# Reshaping a nanobody against an archaeal ribonuclease P protein

The starting design is a nanobody that sits against a largely helical patch of archaeal ribonuclease P protein component 2. The structures and binding effects described here are computed predictions, not laboratory measurements.

Target sequence: MKNLLPSLRESNRYVAFELISNNKIDSKEVEKGLEKEILGFFGALELAKSSFKLINFKKDKGIIKVNRKYLSKLKAALTLTNNINNKKIMIKSLATSGILKKAKSRL

Starting nanobody: QVQLVESGGGLVQPGRSLRLSCAASGYTGTINRMAWYRQAPGKQRELVASIYSAGVISYADSVKGRFTISRDNGKNTVYLQMNSLKPEDTAVYYCNVESTEYWGQGTQVTVSS

A model of the two together, with the target as the first chain:
Amino acid sequence: MKNLLPSLRESNRYVAFELISNNKIDSKEVEKGLEKEILGFFGALELAKSSFKLINFKKDKGIIKVNRKYLSKLKAALTLTNNINNKKIMIKSLATSGILKKAKSRL
Amino acid sequence: QVQLVESGGGLVQPGRSLRLSCAASGYTGTINRMAWYRQAPGKQRELVASIYSAGVISYADSVKGRFTISRDNGKNTVYLQMNSLKPEDTAVYYCNVESTEYWGQGTQVTVSS
């Protein structure tokens, strides 16, 4: 008999974040750099399973979507990401929410 | 509703090239991840190549240097240029977009003398 608990169903989590750097970095460069760093941390198969998506990035702030099973891995990847294109950066998590509108409100 | 249509498969001799295409219709906005998988007889489906909207690409080790993935965001279309084909590349090639949710019907690639 197959039991599917509601909490085991795939659901999305949205992490609002801020990129902190002493150097100005072009938004497209950040988007590509984040994709590259997160791909390197997750690997291609796990990243595909995570439903990873960078939703916005504007004024050094943005939102990343993943399914809830990969939230901890995403947060680890963001913490360990300290460089994009040889420029030092830090990624500060601002909020995490299951609702996109709530994550956007914390930017 | 999202539909994926693969094309470009066929029978070719070793060392030749093929170019696969997959057009996605019914998807609103820019597709974040587009990918090619393949499944050979008696084997599990494996990831061949993936490409994200910002242009970040990953390849399986077995195809690096021979295959090139690319995309046209305006047409929601992904391509796989397959050069220097080997018998080991014989498989059904599947287009995939986003996570594992949307799949094409597959196109057969056969590399044989």
């Amino acid at each position: 008999m197959k039991n599917l608990l509601p909490s085991l169903r795939e659901s999305n989590r949205y992490v609002a974040f801020e990129l902190i750097s002493n150097n100005k970095i072009d938004s497209k460069e950040v988007e590509k750099g984040l994709e590259k760093e997160i791909l390197g941390f997750f690997g291609a198969l796990e990243l595909a399973k995570s439903s990873f998506k960078l939703i916005n990035f504007k004024k050094d702030k943005g939102i990343i979507k993943v399914n809830r099973k990969y939230l901890s891995k995403l947060k680890a990847a963001l913490t360990l990401t300290n460089n994009i294109n040889n420029k030092k950066i830090m990624i500060k998590s601002l909020a995490t929410s299951g609702i996109l509108k709530k994550a956007k409100s914390r930017l | 509703q999202v539909q994926l249509v693969e094309s470009g498969g066929g029978l070719v001799q070793p060392g030749r090239s093929l170019r696969l295409s997959c057009a996605a219709s019914g998807y609103t906005g820019t597709i974040n991840r587009m990918a090619w998988y393949r499944q050979a007889p008696g084997k599990q489906r494996e990831l061949v190549a993936s490409i994200y909207s910002a242009g970040v690409i990953s390849y399986a080790d077995s195809v690096k240097g021979r295959f090139t993935i690319s995309r046209d965001n305006g047409k929601n279309t992904v391509y796989l240029q397959m050069n220097s084909l080997k018998p080991e590349d014989t498989a059904v090639y599947y287009c995939n977009v986003e996570s594992t949710e949307y799949w094409g019907q597959g196109t057969q690639v056969t590399v044989s003398s």

Numbering is sequential along each chain, with no antibody scheme, and residues belong to the nanobody unless marked as the target's.

In the CDR2 loop, Tyr52, Ala54 and Val56 gather around target Glu35. From CDR1, Asn32 hydrogen-bonds to the backbone of target Phe52 and Arg33 rests on target Ala48, while framework Leu47 meets target Ala44 and Leu45. Each mutant is built from and compared with the template, the best design so far.

## CDR2 and the flanking loops

What does phenylalanine do in place of Ala54, which touches target Glu31, Lys32 and Glu35 and bonds to Glu35 through its backbone?

Prediction: Binding is reduced, and the mutant has no reliable placement. The ring may be hard to accommodate in this version of the loop.

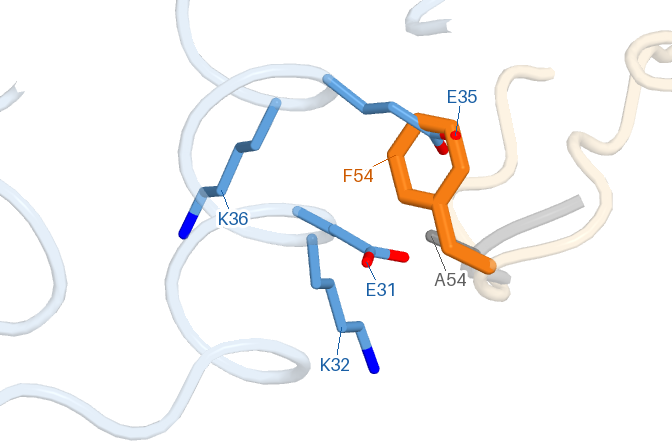
Phenylalanine (orange) in place of Ala54 (gray), overlaid on the template's pose, with target Glu31, Lys32, Glu35 and Lys36 (blue). Dashes in these pictures mark polar contacts in a single prediction; the text follows the consensus of the predictions, so the two can differ.

What about glycine in place of Thr30, phenylalanine in place of Ile57 and leucine in place of Ser99? The originals, one per CDR, graze the target at Lys53, at Leu39, and at Ala48 and Ser51, respectively.

Prediction: This mutant is expected to bind worse. Its position is uncertain, and no single edit can be blamed.

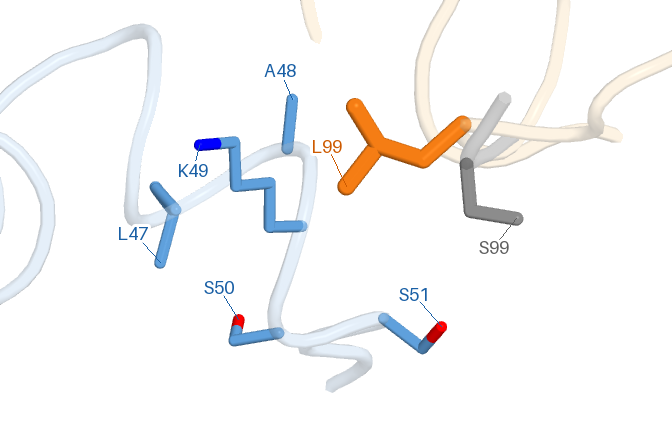
Leucine in place of Ser99, overlaid on the template's pose, with target Leu47 through Ser51.

How does arginine fare in place of Ser53, a CDR2 residue in light contact with target Glu35?

Prediction: Binding is reduced. Arginine could pair with glutamate in principle, but there is no dependable pose to explain the result.

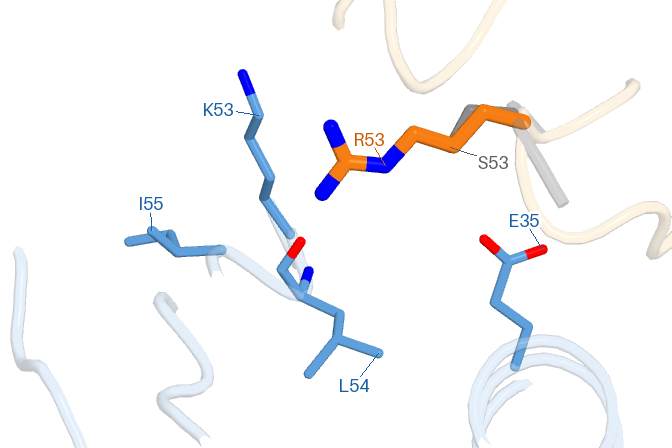
Arginine in place of Ser53, overlaid on the template's pose, with target Glu35, Lys53, Leu54 and Ile55.

What happens with aspartate in place of Gly29, a CDR1 residue with no lasting target contact?

Prediction: Binding is improved, and Asp29 joins the template. It only brushes target Lys53, so the gain may reflect loose charge attraction or a less flexible loop.

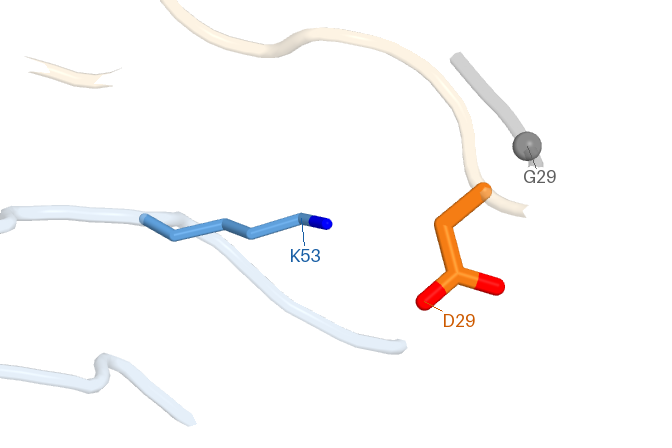
Aspartate in place of Gly29, with target Lys53.

## The helix around target Glu35

What follows from isoleucine in place of Arg33, valine in place of Ala54 and isoleucine in place of Val56? Arg33 meets target Ala48, while the CDR2 pair covers target Glu31, Lys32, Glu35 and Lys36.

Prediction: Binding is greatly reduced, with no trustworthy pose. Added branched bulk could crowd the helix, though losing the arginine may also matter.

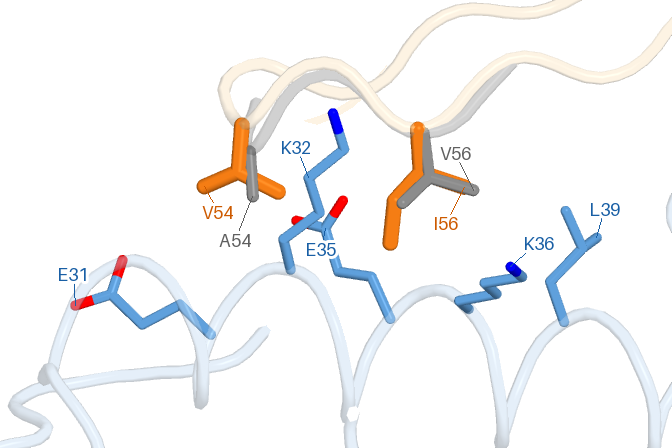
Isoleucine in place of Val56 and valine in place of Ala54, overlaid on the template's pose, with target Lys32, Glu35 and Lys36.

And arginine in place of Ser53, phenylalanine in place of Ala54 and tyrosine in place of Ser58? Ser53 now hydrogen-bonds to target Glu35, Ala54 lies against the same helix, and Ser58 skims target Leu39 and Ala44.

Prediction: Binding is greatly improved, and all three edits enter the template. Phe54 keeps alanine's contacts and reaches target Leu54, while Tyr58 settles on target Ala44 as framework Leu47 leaves it. The backbones of Arg53 and Val56 bond to target Glu35, and Val56 also meets target Leu39.

Two of these edits lower predicted binding on their own in the starting design. They may need each other, Tyr58 or Asp29 to seat the loop.

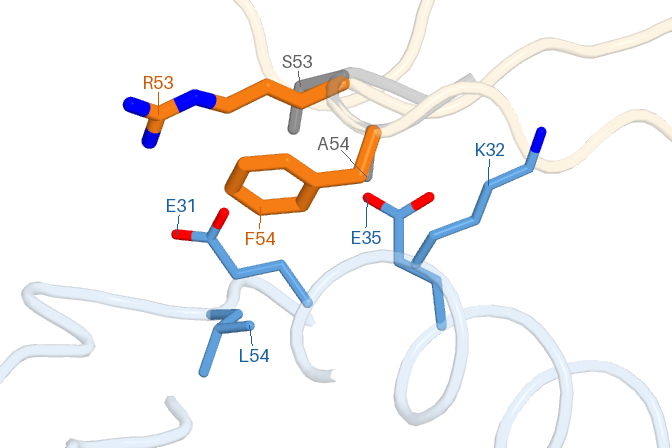
Phenylalanine in place of Ala54 and arginine in place of Ser53, with target Glu31, Lys32, Glu35 and Leu54.

What comes of isoleucine in place of Val56, tryptophan in place of Glu98 and threonine in place of Ser99? Val56 lies along the target helix. In CDR3, Glu98 grazes target Lys53 and Ser99 bonds to the backbone of target Ala48.

Prediction: The mutant is expected to bind far worse and cannot be placed reliably. Every edit adds bulk, so crowding is one possibility.

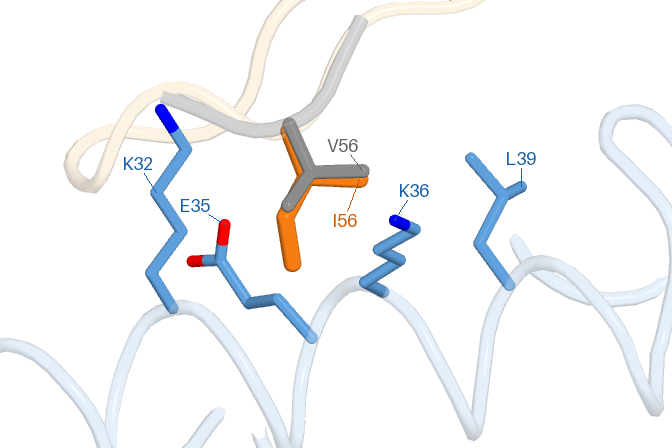
Isoleucine in place of Val56, overlaid on the template's pose, with target Lys32, Glu35, Lys36 and Leu39.

## The aromatic side chains of CDR2

How does the loop take valine in place of Tyr52, leucine in place of Phe54 and asparagine in place of Gly55? Tyr52 contacts target Glu35, Leu47 and Phe52, Phe54 spans the helix and target Leu54, and Gly55 skims target Lys32 and Glu35.

Prediction: Binding is sharply reduced, and no clear pose emerges. Removing both rings probably costs packing surface.

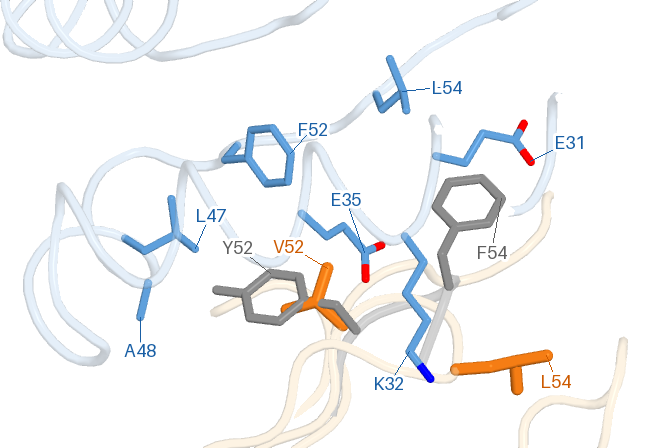
Leucine in place of Phe54 and valine in place of Tyr52, overlaid on the template's pose, with target Glu35, Leu47, Phe52 and Leu54.

What about tryptophan in place of Tyr52, methionine in place of Phe54 and arginine in place of Tyr58? The first two positions flank target Glu35, and the third covers target Ala44.

Prediction: Much worse binding is expected, with the placement unresolved. The replacements are all large, suggesting that size alone is not enough.

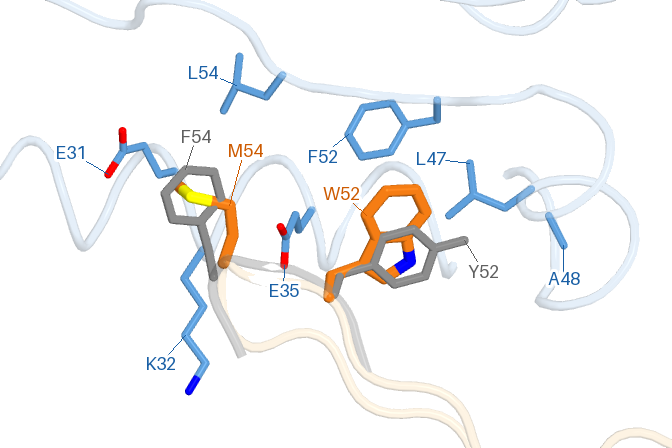
Tryptophan in place of Tyr52 and methionine in place of Phe54, overlaid on the template's pose, with target Glu35, Leu47, Phe52 and Leu54.

What does leucine in place of Tyr52 do alone, given the ring's contacts with target Glu35, Leu47 and Phe52?

Prediction: Binding is greatly reduced. Leucine keeps the first two contacts but misses target Phe52. The nanobody shifts, and Arg53 loses its backbone bond to target Glu35 while gaining a salt bridge to target Glu31. Tyrosine seems to hold the loop in position.

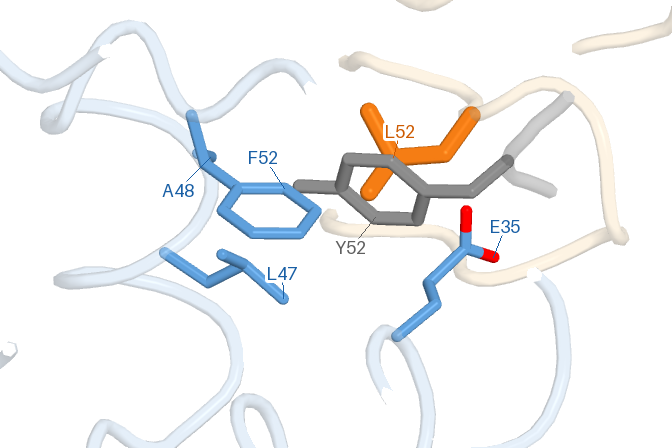
Leucine in place of Tyr52, with target Glu35, Leu47, Ala48 and Phe52.

What happens with glutamine in place of Phe54, lysine in place of Val56 and isoleucine in place of Tyr58? Their contacts include target Leu54, Leu39 and Ala44, respectively.

Prediction: This mutant is expected to bind far worse, and its pose is uncertain. Lost aromatic packing could contribute, as could repulsion between Lys56 and target Lys32 and Lys36.

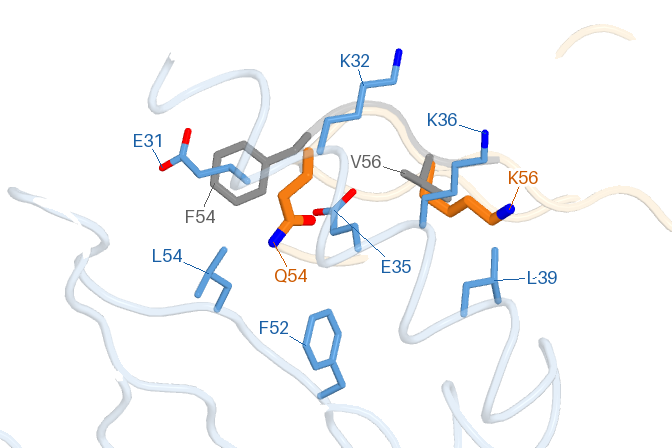
Glutamine in place of Phe54 and lysine in place of Val56, overlaid on the template's pose, with target Lys32, Glu35, Lys36 and Leu54.

And proline in place of Arg53, leucine in place of Phe54 and lysine in place of Val56? Each original bonds to target Glu35 through its backbone.

Prediction: Binding is steeply reduced, without a dependable pose. Proline has no backbone NH to offer glutamate, although the other edits may share responsibility.

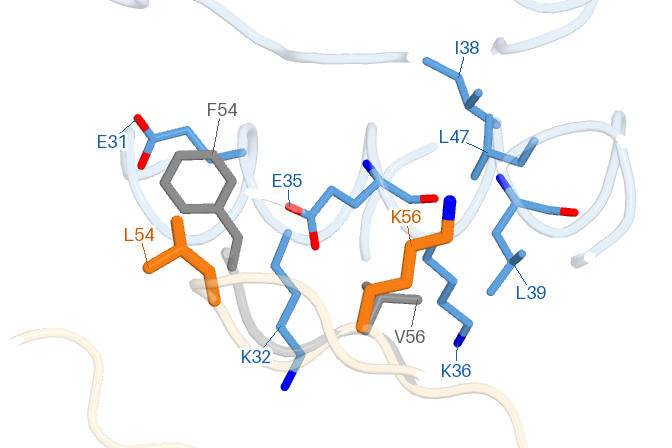
Leucine in place of Phe54 and lysine in place of Val56, overlaid on the template's pose, with target Lys32, Glu35, Lys36 and Leu39.

## Polar contacts at target Glu35 and Lys53

What follows from threonine in place of Asn32, serine in place of Val56 and leucine in place of Thr100? Asn32 meets target Phe52 and Lys53, Val56 touches target Lys32, Glu35, Lys36 and Leu39, and CDR3's Thr100 has no stable partner.

Prediction: Binding is improved, and the template takes all three edits. Ser56 adds hydrogen bonds to target Glu35 and the backbone of target Lys36. Thr32 bonds to target Lys53 instead of target Phe52, and Leu100 rests on target Ala48, whose bond to Ser99 disappears.

Elsewhere, Gly55 gains a backbone bond to target Glu35, and Glu98 a salt bridge to target Lys53. The richer polar network plausibly helps, but the edits' shares cannot be separated.

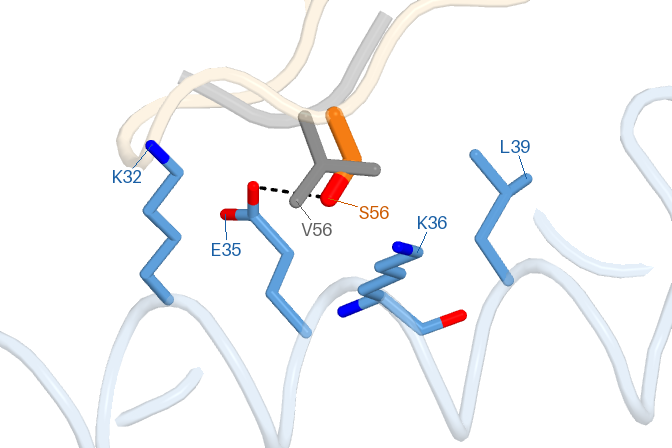
Serine in place of Val56, with target Lys32, Glu35, Lys36 and Leu39.

How does valine fare in place of Gly55, whose backbone now bonds to target Glu35?

Prediction: Binding is reduced. The bond survives, so the contacts offer no explanation. The turn may favor glycine's flexibility.

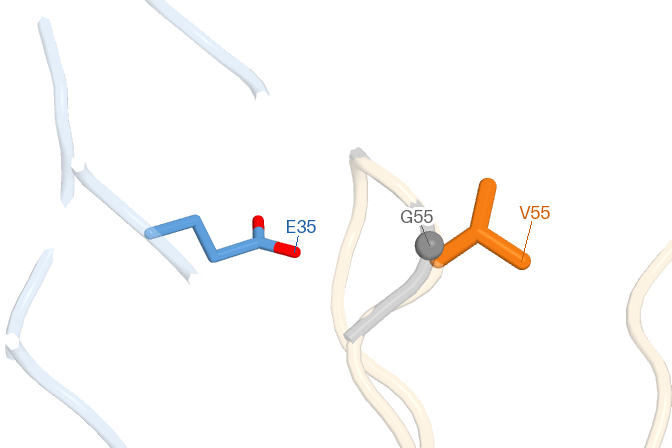
Valine in place of Gly55, with target Glu35.

What about aspartate in place of Glu98, the salt-bridge partner of target Lys53?

Prediction: Binding is essentially unchanged, and the template keeps glutamate. The pose shifts but the bridge persists, suggesting that either acid can serve.

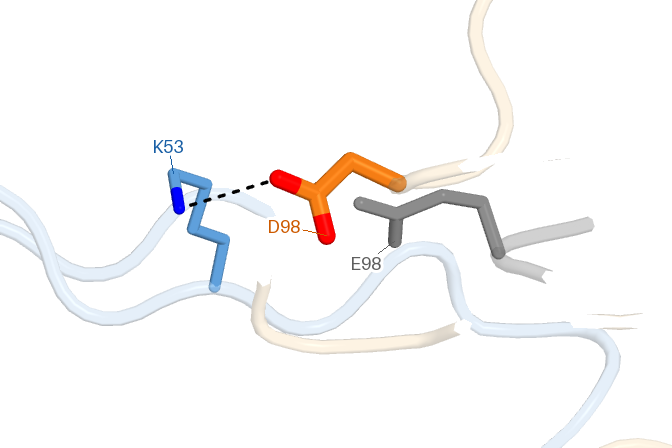
Aspartate in place of Glu98, with target Lys53.

What does tyrosine do in place of Ser56, which hydrogen-bonds to target Glu35 and Lys36?

Prediction: Far worse binding is expected. Tyr56 leans on target Leu39 and loses serine's bonds, while Arg53 loses its backbone bond to target Glu35. The ring is probably too bulky to keep the loop close.

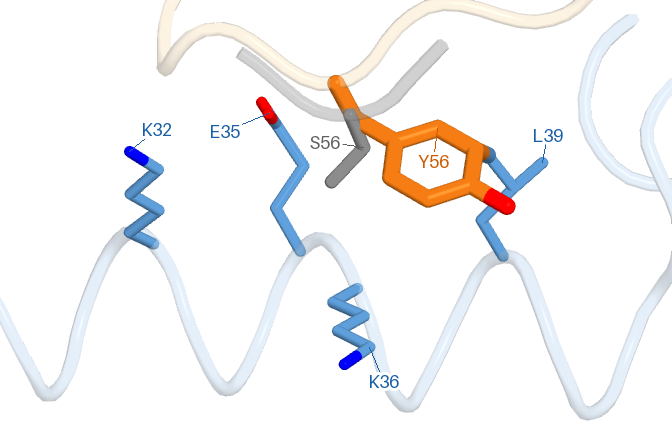
Tyrosine in place of Ser56, with target Lys32, Glu35, Lys36 and Leu39.

What comes of tyrosine in place of Thr30, asparagine in place of Phe54 and tryptophan in place of Glu98? Thr30 brushes target Lys53, Glu98 pairs with that lysine, and Phe54 spans the helix and target Leu54.

Prediction: Binding is greatly reduced, with no reliable placement. Losing both the phenyl ring and the salt bridge is a plausible cause.

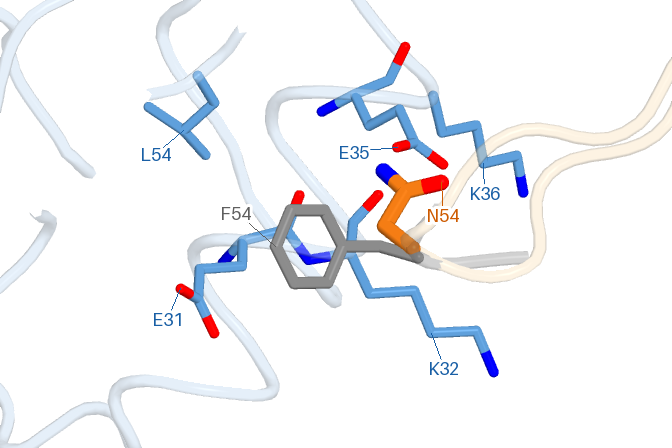
Asparagine in place of Phe54, overlaid on the template's pose, with target Glu31, Lys32, Glu35 and Leu54.

## The whole interface

The best design carries Asp29, Thr32, Arg53, Phe54, Ser56, Tyr58 and Leu100. It is predicted to bind far better than the start, with a confidently modelled interface.

Final nanobody: QVQLVESGGGLVQPGRSLRLSCAASGYTDTITRMAWYRQAPGKQRELVASIYRFGSIYYADSVKGRFTISRDNGKNTVYLQMNSLKPEDTAVYYCNVESLEYWGQGTQVTVSS

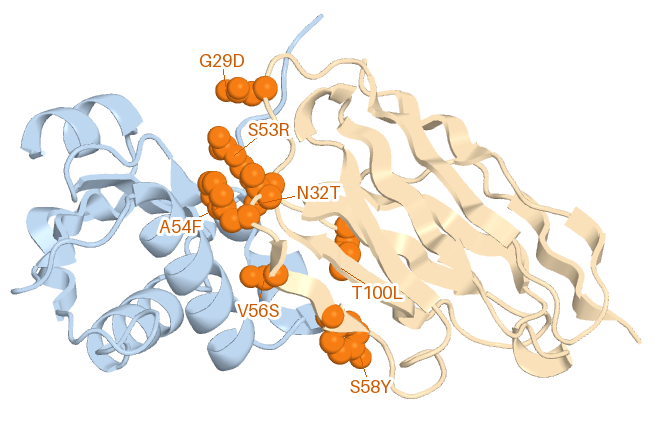
The final complex, with the target pale blue, the nanobody pale orange and side chains that differ from the start as orange spheres.

The predictions favor a CDR2 whose backbone, from positions 53 to 56, hydrogen-bonds to target Glu35. Single edits support tyrosine at 52, glycine at 55 and a small residue such as serine at 56. Arg53, Phe54 and Tyr58 are favored as a set, with the rings reaching target Leu54 and Ala44.

Around that core, the models favor acids at 29 and 98 near target Lys53. Polar Thr32 beside that lysine and hydrophobic Leu100 on target Ala48 also fit, though neither is tested alone. The edits to avoid are those that strip CDR2 of its aromatic rings or add bulk at 55 and 56.